# An antibody against the LOB domain of protein 39

A tryptophan on one of the target's helices was the most distinctive residue of this site, approached by the antibody's heavy and light chains alike. The target was the LOB domain of LOB domain-containing protein 39 from Arabidopsis thaliana, and the binder was an antibody Fv. Every structure and outcome here reflects a computer prediction of the interface, not a laboratory measurement.

Target sequence: MSCNGCRVLRKGCSETCILRPCLQWIESAESQGHATVFVAKFFGRAGLMSFISSVPELQRPALFQSLLFEACGRTVNPVNGAVGMLWTRNWHVCQAAVETVLRGGTL

Starting design: VH: QVQLQESGAGLVKPSETLSLTCGVAGGSIHLSVLSWIRQPPGKGLEWIGEIDFFGRTNYNPSLKSRVTISVDTSKSQFSLKLSSVTAADTAVYYCARIDLLNPRGRAFQYWGQGTLVTVSS VL: DIQMTQSPSILSASVGDRVTITCRASQSGNIIVAWYQQKPGKAPTLVIYDATKLHSGVPSRFSGTESGTEFTLTISSLQPDDFATYYCQQRYGFILTFGQGTKLEIK

Modelled complex:
Amino acid sequence: MSCNGCRVLRKGCSETCILRPCLQWIESAESQGHATVFVAKFFGRAGLMSFISSVPELQRPALFQSLLFEACGRTVNPVNGAVGMLWTRNWHVCQAAVETVLRGGTL
Amino acid sequence: QVQLQESGAGLVKPSETLSLTCGVAGGSIHLSVLSWIRQPPGKGLEWIGEIDFFGRTNYNPSLKSRVTISVDTSKSQFSLKLSSVTAADTAVYYCARIDLLNPRGRAFQYWGQGTLVTVSS
Amino acid sequence: DIQMTQSPSILSASVGDRVTITCRASQSGNIIVAWYQQKPGKAPTLVIYDATKLHSGVPSRFSGTESGTEFTLTISSLQPDDFATYYCQQRYGFILTFGQGTKLEIK
């Protein structure tokens, strides 16, 4: 059965899917799809898969979460991204952006 | 339990490059900011610089021309290179980590034990 | 220059005393402050974050205050374990500086 990420990207999926483990920290199937579409739109589908495959399997969930935060951060603060929002006491804005994406909203 | 450990040569000759590595165990380096901080013997703490997961760096302006910080995500390691060292660079070198998901993540909760690097001819 | 000026450099006190250590930032704005305790031969440990918030596991006799550019660390009733060197830290944007330290010594 295709994982929620591969389903929304309309790509083939198998038991060896590298994207499926990346999404398990997200409870809702809908939110897994929303996050995947957003991150793939931001970094490109090929870019996303390249990021995931470049790290050991155990790191992939945390890597995907980092990509989501950075994509959200750069969308709301293009100059500094997620880490810049932390240092300017705007982390709550970055976190709210992530929650908006998970719910299927637009930034 | 996240643990940080510095490693590298403890003795460096003047004019050479100081090179250290910080390993991260018990967790992931993603969603992190890693900093290098040093403390000359008998003196206070001095921030050297930082790197985030995407490789963006910020350096102490007083050291910027000599500092390179890099990350190797496949090994869960960050590295420091400080070029053209003098006796003034003798210090205990610490790596420290900020976890971006932790509400306390704007402060260093995780420090390595430190490693003394002596610059001596 | 972005600096943190910490005072005093040395503080002599007895068990049971109330002690206060002060840091002053050289500039106003969004200043993120933390306080660290360091014992000889050991790495610093976090005491206070976000200027006023107690780190997990730190005794409640420790407290922090913020007023404009002035930040304090107070120990309400000094215990033997509290004799150490204390550092404030500011982050202002992408710049991070430490105070010069306060050595808290037994009288």

Numbering runs sequentially along each chain. Antibody residues are marked heavy or light, and all others belong to the target.

At the start, that tryptophan, W87, lay among heavy V33, I98 and R106 and light I32, R91 and F94. Heavy CDR3 also reached L86 and W91, heavy CDR1 followed the helix from Q59 to F69, and heavy CDR2 covered a patch around F43, L67 and E70. Each step applied one or more substitutions to the best design so far, called the reference.

## Heavy CDR1 and the base of heavy CDR2

Step 1 made heavy H30→F in CDR1, and the design was predicted to bind more tightly. The histidine had rested against Q59, A62 and L63 and hydrogen-bonded to Q59. Phenylalanine gave up that bond, kept those neighbours and added V55, while heavy S28 picked up a bond to Q59. A large nonpolar ring probably suited this mostly hydrophobic patch better than a polar one. This design became the reference.

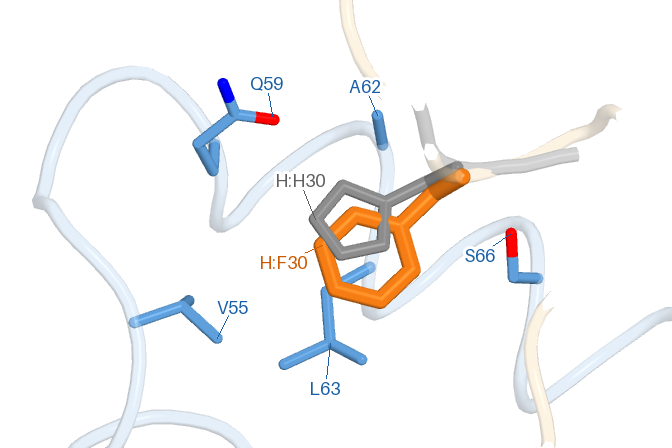
Heavy H30→F, with the old side chain in gray, the new one in orange, and target V55, Q59, A62, L63 and S66 in blue. In every panel, a dashed line is a polar contact in that particular model; the text goes by what most predictions agree on, which may be fewer bonds.

With heavy E50→W in CDR2, step 2 was predicted to bind more weakly. In the reference, the glutamate accepted a hydrogen bond from W87. Tryptophan replaced it with nonpolar contact to V83 and W87, and heavy V33 lost touch with W87. The bulky ring may have crowded an already well-fitted spot, and the glutamate was kept.

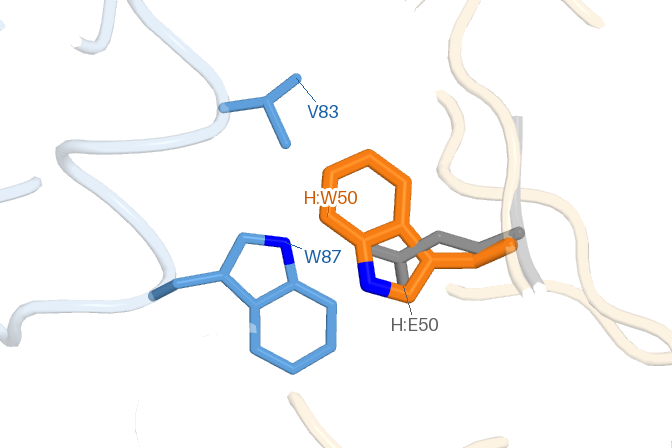
Heavy E50→W beside target V83 and W87.

## Heavy CDR3 near L86 and W91

Step 3, heavy L100→I, gave slightly tighter predicted binding. Leucine had touched W91 and made a backbone hydrogen bond to it. Isoleucine lacked that bond but met both L86 and W91. Branching closer to the backbone may have fitted the same nonpolar volume a little better, and the substitution was carried forward.

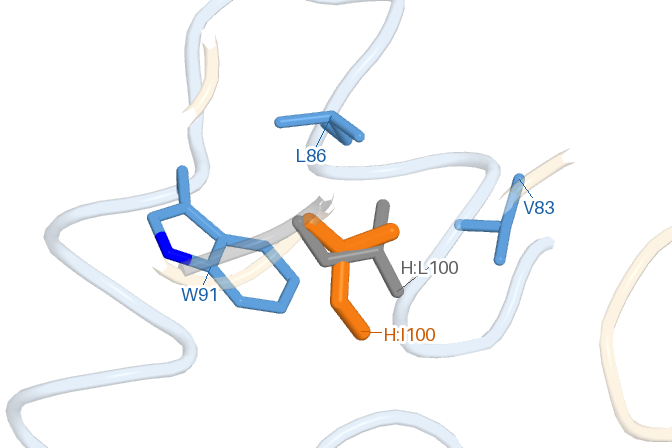
Heavy L100→I among target V83, L86 and W91.

Heavy G105→R, in step 4, left predicted binding about the same. Glycine had made no lasting contact, whereas the long arginine side chain lay against L86 and W91. The added contact brought no clear benefit, perhaps because ordering a flexible side chain has a cost. The reference was unchanged.

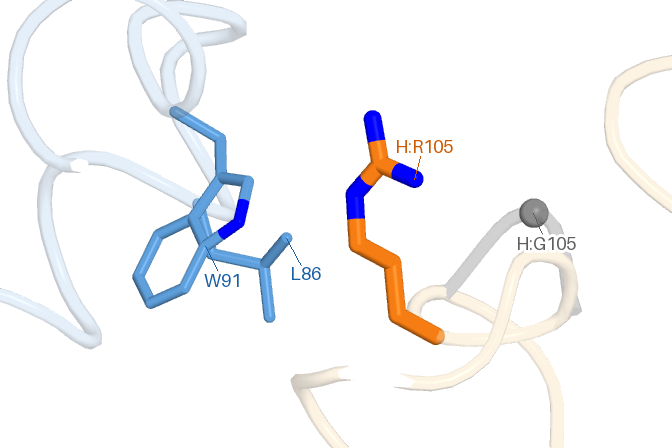
Heavy G105→R near target L86 and W91, with the old binder laid onto the new pose.

Step 5 introduced heavy A107→G and was predicted to bind about as tightly as the reference. Neither residue engaged the target steadily. Neighbouring heavy R106 slipped off W87 while heavy CDR1 and CDR2 gained contacts, shifts that may have offset each other. Alanine stayed.

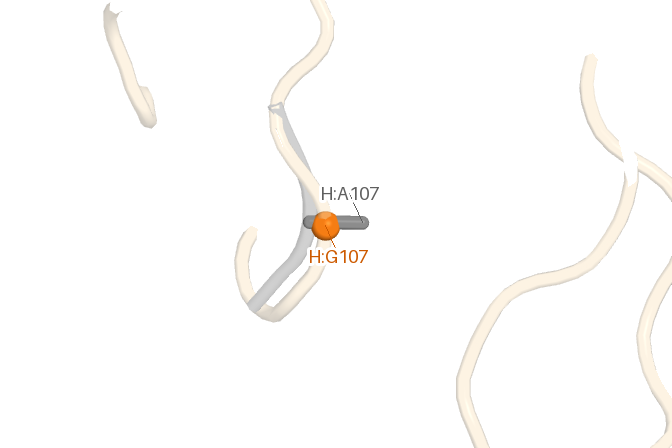
Heavy A107→G, with no target residue close enough to be drawn.

## The heavy loops along the Q59 to E70 stretch

In step 6, heavy R56→S in CDR2 made little difference to predicted binding. The arginine had formed a salt bridge with E70 in the starting design, but in the reference it hydrogen-bonded to the backbone of N80. Serine held neither. An arginine that switched partners so readily was probably contributing little, though it remained in the reference.

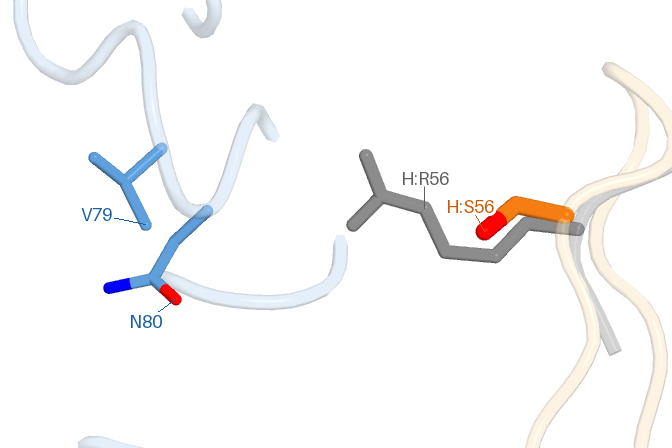
Heavy R56→S near target V79 and N80.

Step 7 made heavy L31→Q in CDR1, and predicted binding weakened. Leucine had lain across A62, Q65 and S66, with a backbone hydrogen bond to S66. Glutamine kept A62 and bonded to Q65 but let go of S66. The new polar bond apparently did not repay the loss of leucine's fit along the helix, so leucine was retained.

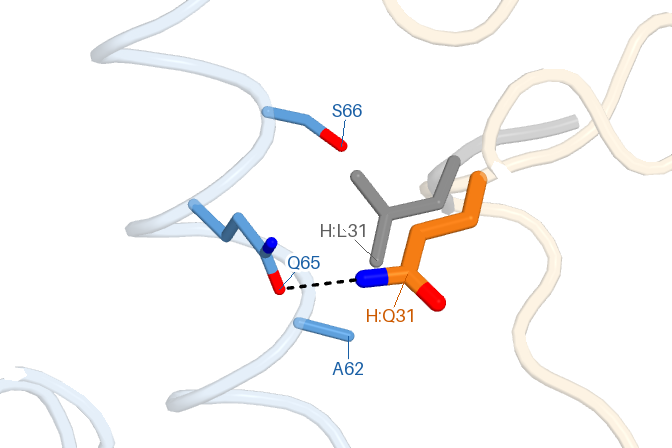
Heavy L31→Q against target A62, Q65 and S66.

Heavy L101→M in CDR3, the substitution of step 8, was predicted to bind much like the reference. Both side chains leaned on F69, which suggests that this aromatic ring accepted either medium-sized hydrophobic partner. Methionine was not adopted.

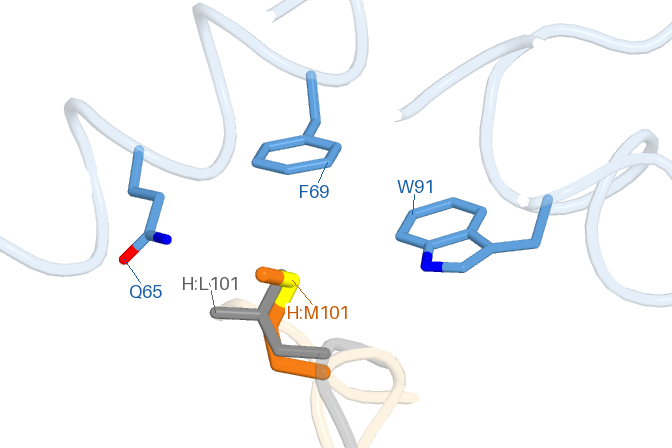
Heavy L101→M with target Q65, F69 and W91.

After heavy F53→L in CDR2, the step 9 design was predicted to bind slightly more weakly. Phenylalanine had spanned S66 and V83, while leucine only grazed L63 and S66. The smaller side chain seemed too short to bridge those two parts of the target, and the ring stayed.

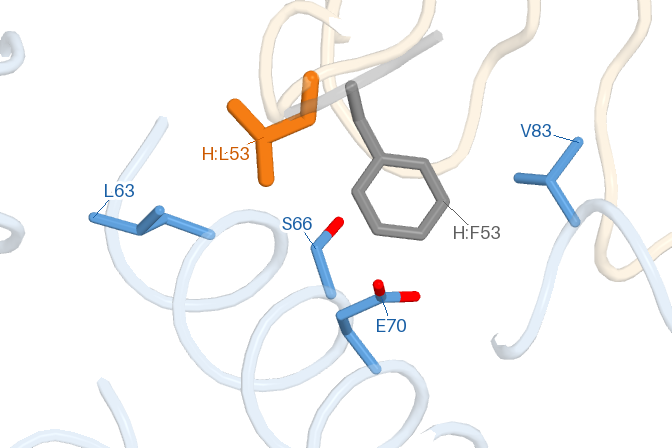
Heavy F53→L among target L63, S66, E70 and V83.

Step 10 tried heavy F30→V in CDR1 and gave weaker predicted binding. Valine still touched A62 and L63 but fell short of V55 and Q59. The hydrogen bonds from heavy S28 to Q59 and from heavy L31 to S66 also disappeared. Read alongside step 1, this suggested that the position needed size as well as hydrophobicity. Phenylalanine was kept.

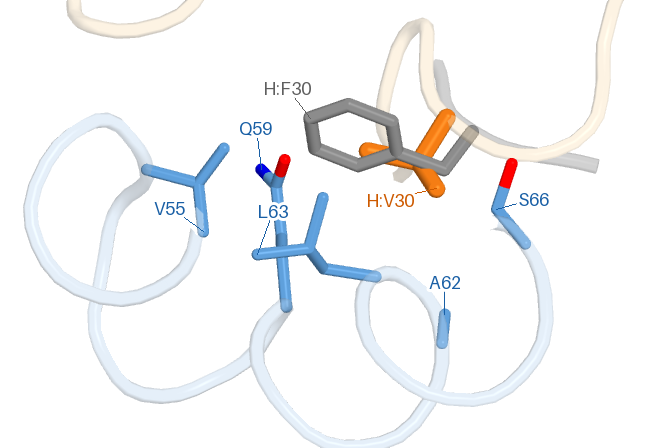
Heavy F30→V facing target V55, Q59, A62, L63 and S66.

Step 11 combined heavy F30→H, heavy G105→I and, in light CDR1, light I31→L, and the design was predicted to bind more weakly. Histidine touched V55, Q59 and L63 and made hydrogen bonds to Q59 and, through the backbone, S66, but it lost A62. Heavy I105 found no steady partner, and light L31 preserved the backbone bond to R89. Losing the phenylalanine was the likeliest cause given step 1, although this combination could not isolate it. None of the three was kept.

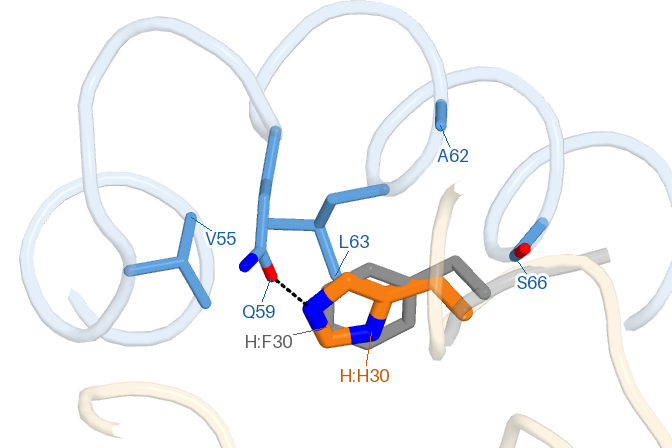
Heavy F30→H beside target V55, Q59, A62, L63 and S66.

Heavy D52→W in CDR2 led to weaker predicted binding in step 12. Aspartate had sat against V83. Tryptophan did so too and added a hydrogen bond to E70, yet heavy V33 came away from V83 and W87, and heavy F54 from F43. As at heavy position 50, a large ring seemed to make its contacts at its neighbours' expense. Aspartate remained.

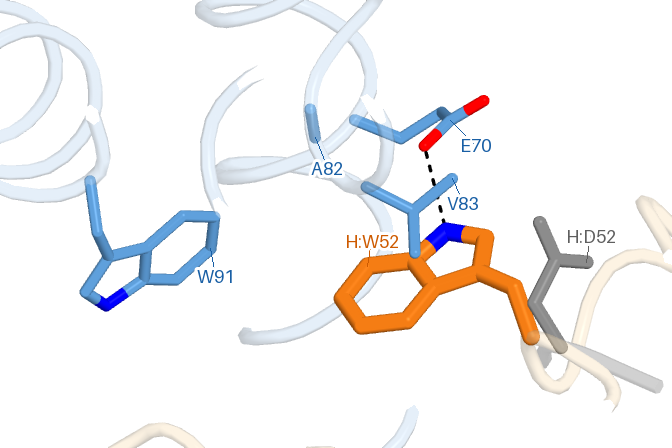
Heavy D52→W with target E70, A82, V83 and W91.

Step 13 joined heavy F54→M in CDR2 with heavy G105→R and heavy Q109→S in CDR3, and was predicted to bind slightly more tightly. Methionine, flexible and nonpolar, met F43, L67 and E70 just as phenylalanine had. Arginine again reached L86 and W91, and heavy position 109 had no steady contact before or after. The arginine alone had been neutral in step 4, so the small gain could not be assigned to any one substitution. All three entered the reference.

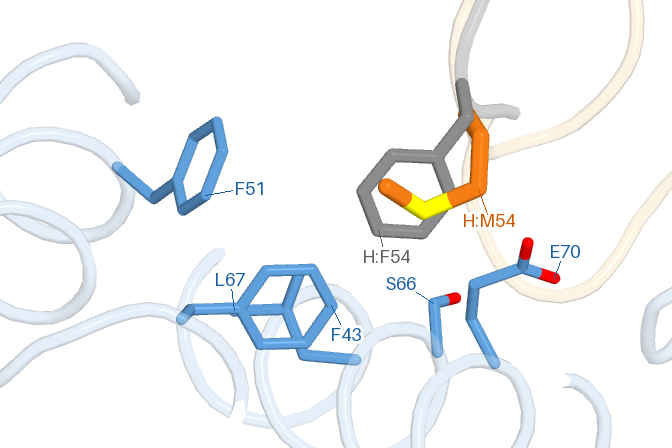
Heavy F54→M among target F43, F51, S66, L67 and E70.

## The light chain side, near W87 and R89

In step 14, heavy A107→G, light I31→L and light I95→R together left predicted binding essentially unchanged. Heavy position 107 and light position 95, each in its chain's CDR3, made no lasting target contact in either form. Light position 31 kept its bond to R89, as expected for an interaction made through the backbone. Heavy R106 left L86 and W87 and lay near the like-charged R89, with no evident net cost. The set was dropped.

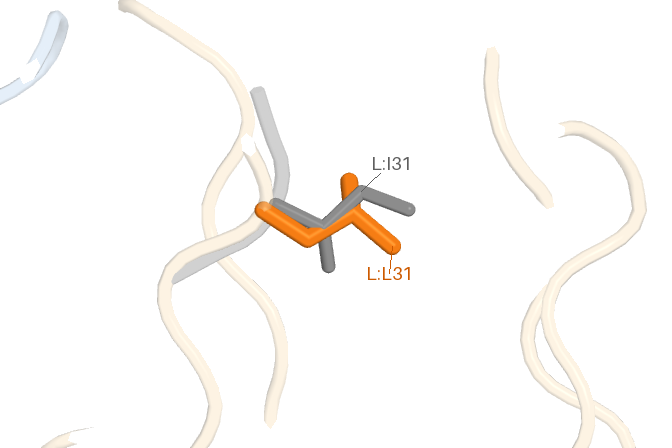
Light I31→L, with no target residue near enough to be shown.

Step 15 brought together heavy S28→Y, heavy M54→L and light I32→Y, and was predicted to bind about as well as the reference. In light CDR1, tyrosine kept the isoleucine's contacts with W87 and R89 and added a hydrogen bond to the R89 backbone. Heavy Y28, however, lost the serine's bond to Q59, and heavy L54 traded F43 and L67 for F51 while staying on E70. Gains and losses may have cancelled, and the reference stood.

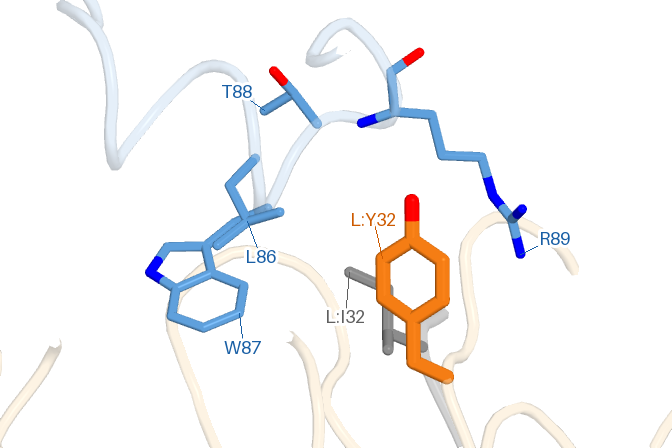
Light I32→Y beside target L86, W87, T88 and R89.

Light V33→I in CDR1 produced no appreciable change in predicted binding in step 16. Neither side chain held the target. Elsewhere, heavy R105 left L86 and W91 and light I32 left R89, while heavy P103 gained W91, a further hint that the contacts of heavy R105 mattered little. Valine was retained.

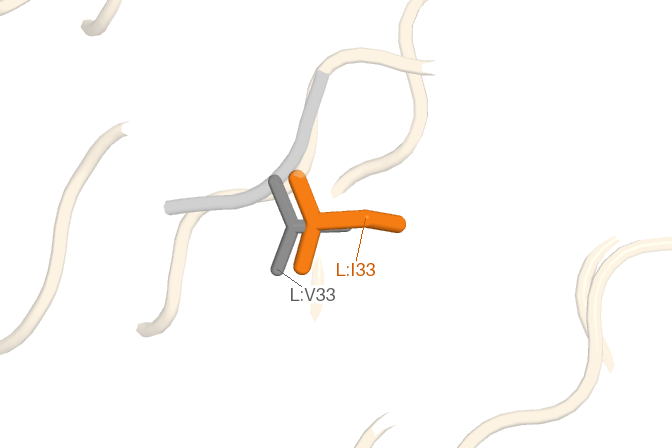
Light V33→I, with no target residue within drawing distance.

## The interface as a whole

The best design was the one from step 13, carrying heavy H30→F, F54→M, L100→I, G105→R and Q109→S with the original light chain. It was predicted to bind far more tightly than the starting design, and its interface was modelled with confidence.

Final design: VH: QVQLQESGAGLVKPSETLSLTCGVAGGSIFLSVLSWIRQPPGKGLEWIGEIDFMGRTNYNPSLKSRVTISVDTSKSQFSLKLSSVTAADTAVYYCARIDILNPRRRAFSYWGQGTLVTVSS VL: DIQMTQSPSILSASVGDRVTITCRASQSGNIIVAWYQQKPGKAPTLVIYDATKLHSGVPSRFSGTESGTEFTLTISSLQPDDFATYYCQQRYGFILTFGQGTKLEIK

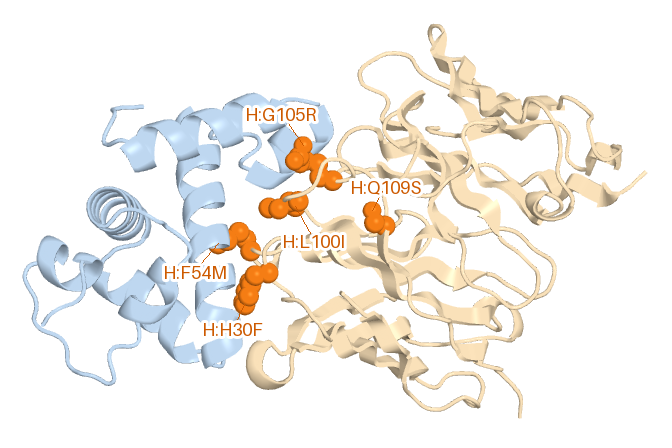
The whole final complex, with the target in pale blue, the binder in pale orange and the side chains that differ from the start as orange spheres.

The predictions most clearly favored a large nonpolar ring at heavy position 30, covering V55, Q59, A62 and L63. Beside it they preferred leucine to glutamine at heavy 31 and, more mildly, phenylalanine to leucine at heavy 53, between S66 and V83. Hydrophobic side chains also suited heavy 54 against F43 and L67, heavy 100 against W91, where isoleucine had a slight edge, and heavy 101 against F69, where leucine and methionine served equally.

W87 remained surrounded by heavy V33, I98 and R106 and light I32, R91 and F94, which offered it aliphatic chains, an aromatic ring and long arginine side chains. Most of these were never varied, so their importance rests on the modelled structure alone.

The predictions disfavored tryptophan at heavy 50 or 52 and a small or polar residue at heavy 30, and substitutions confined to positions without target contact gained nothing. Overall, they favored well-fitted nonpolar surface along the helices over a new hydrogen bond or extra bulk that disturbed the neighbouring contacts.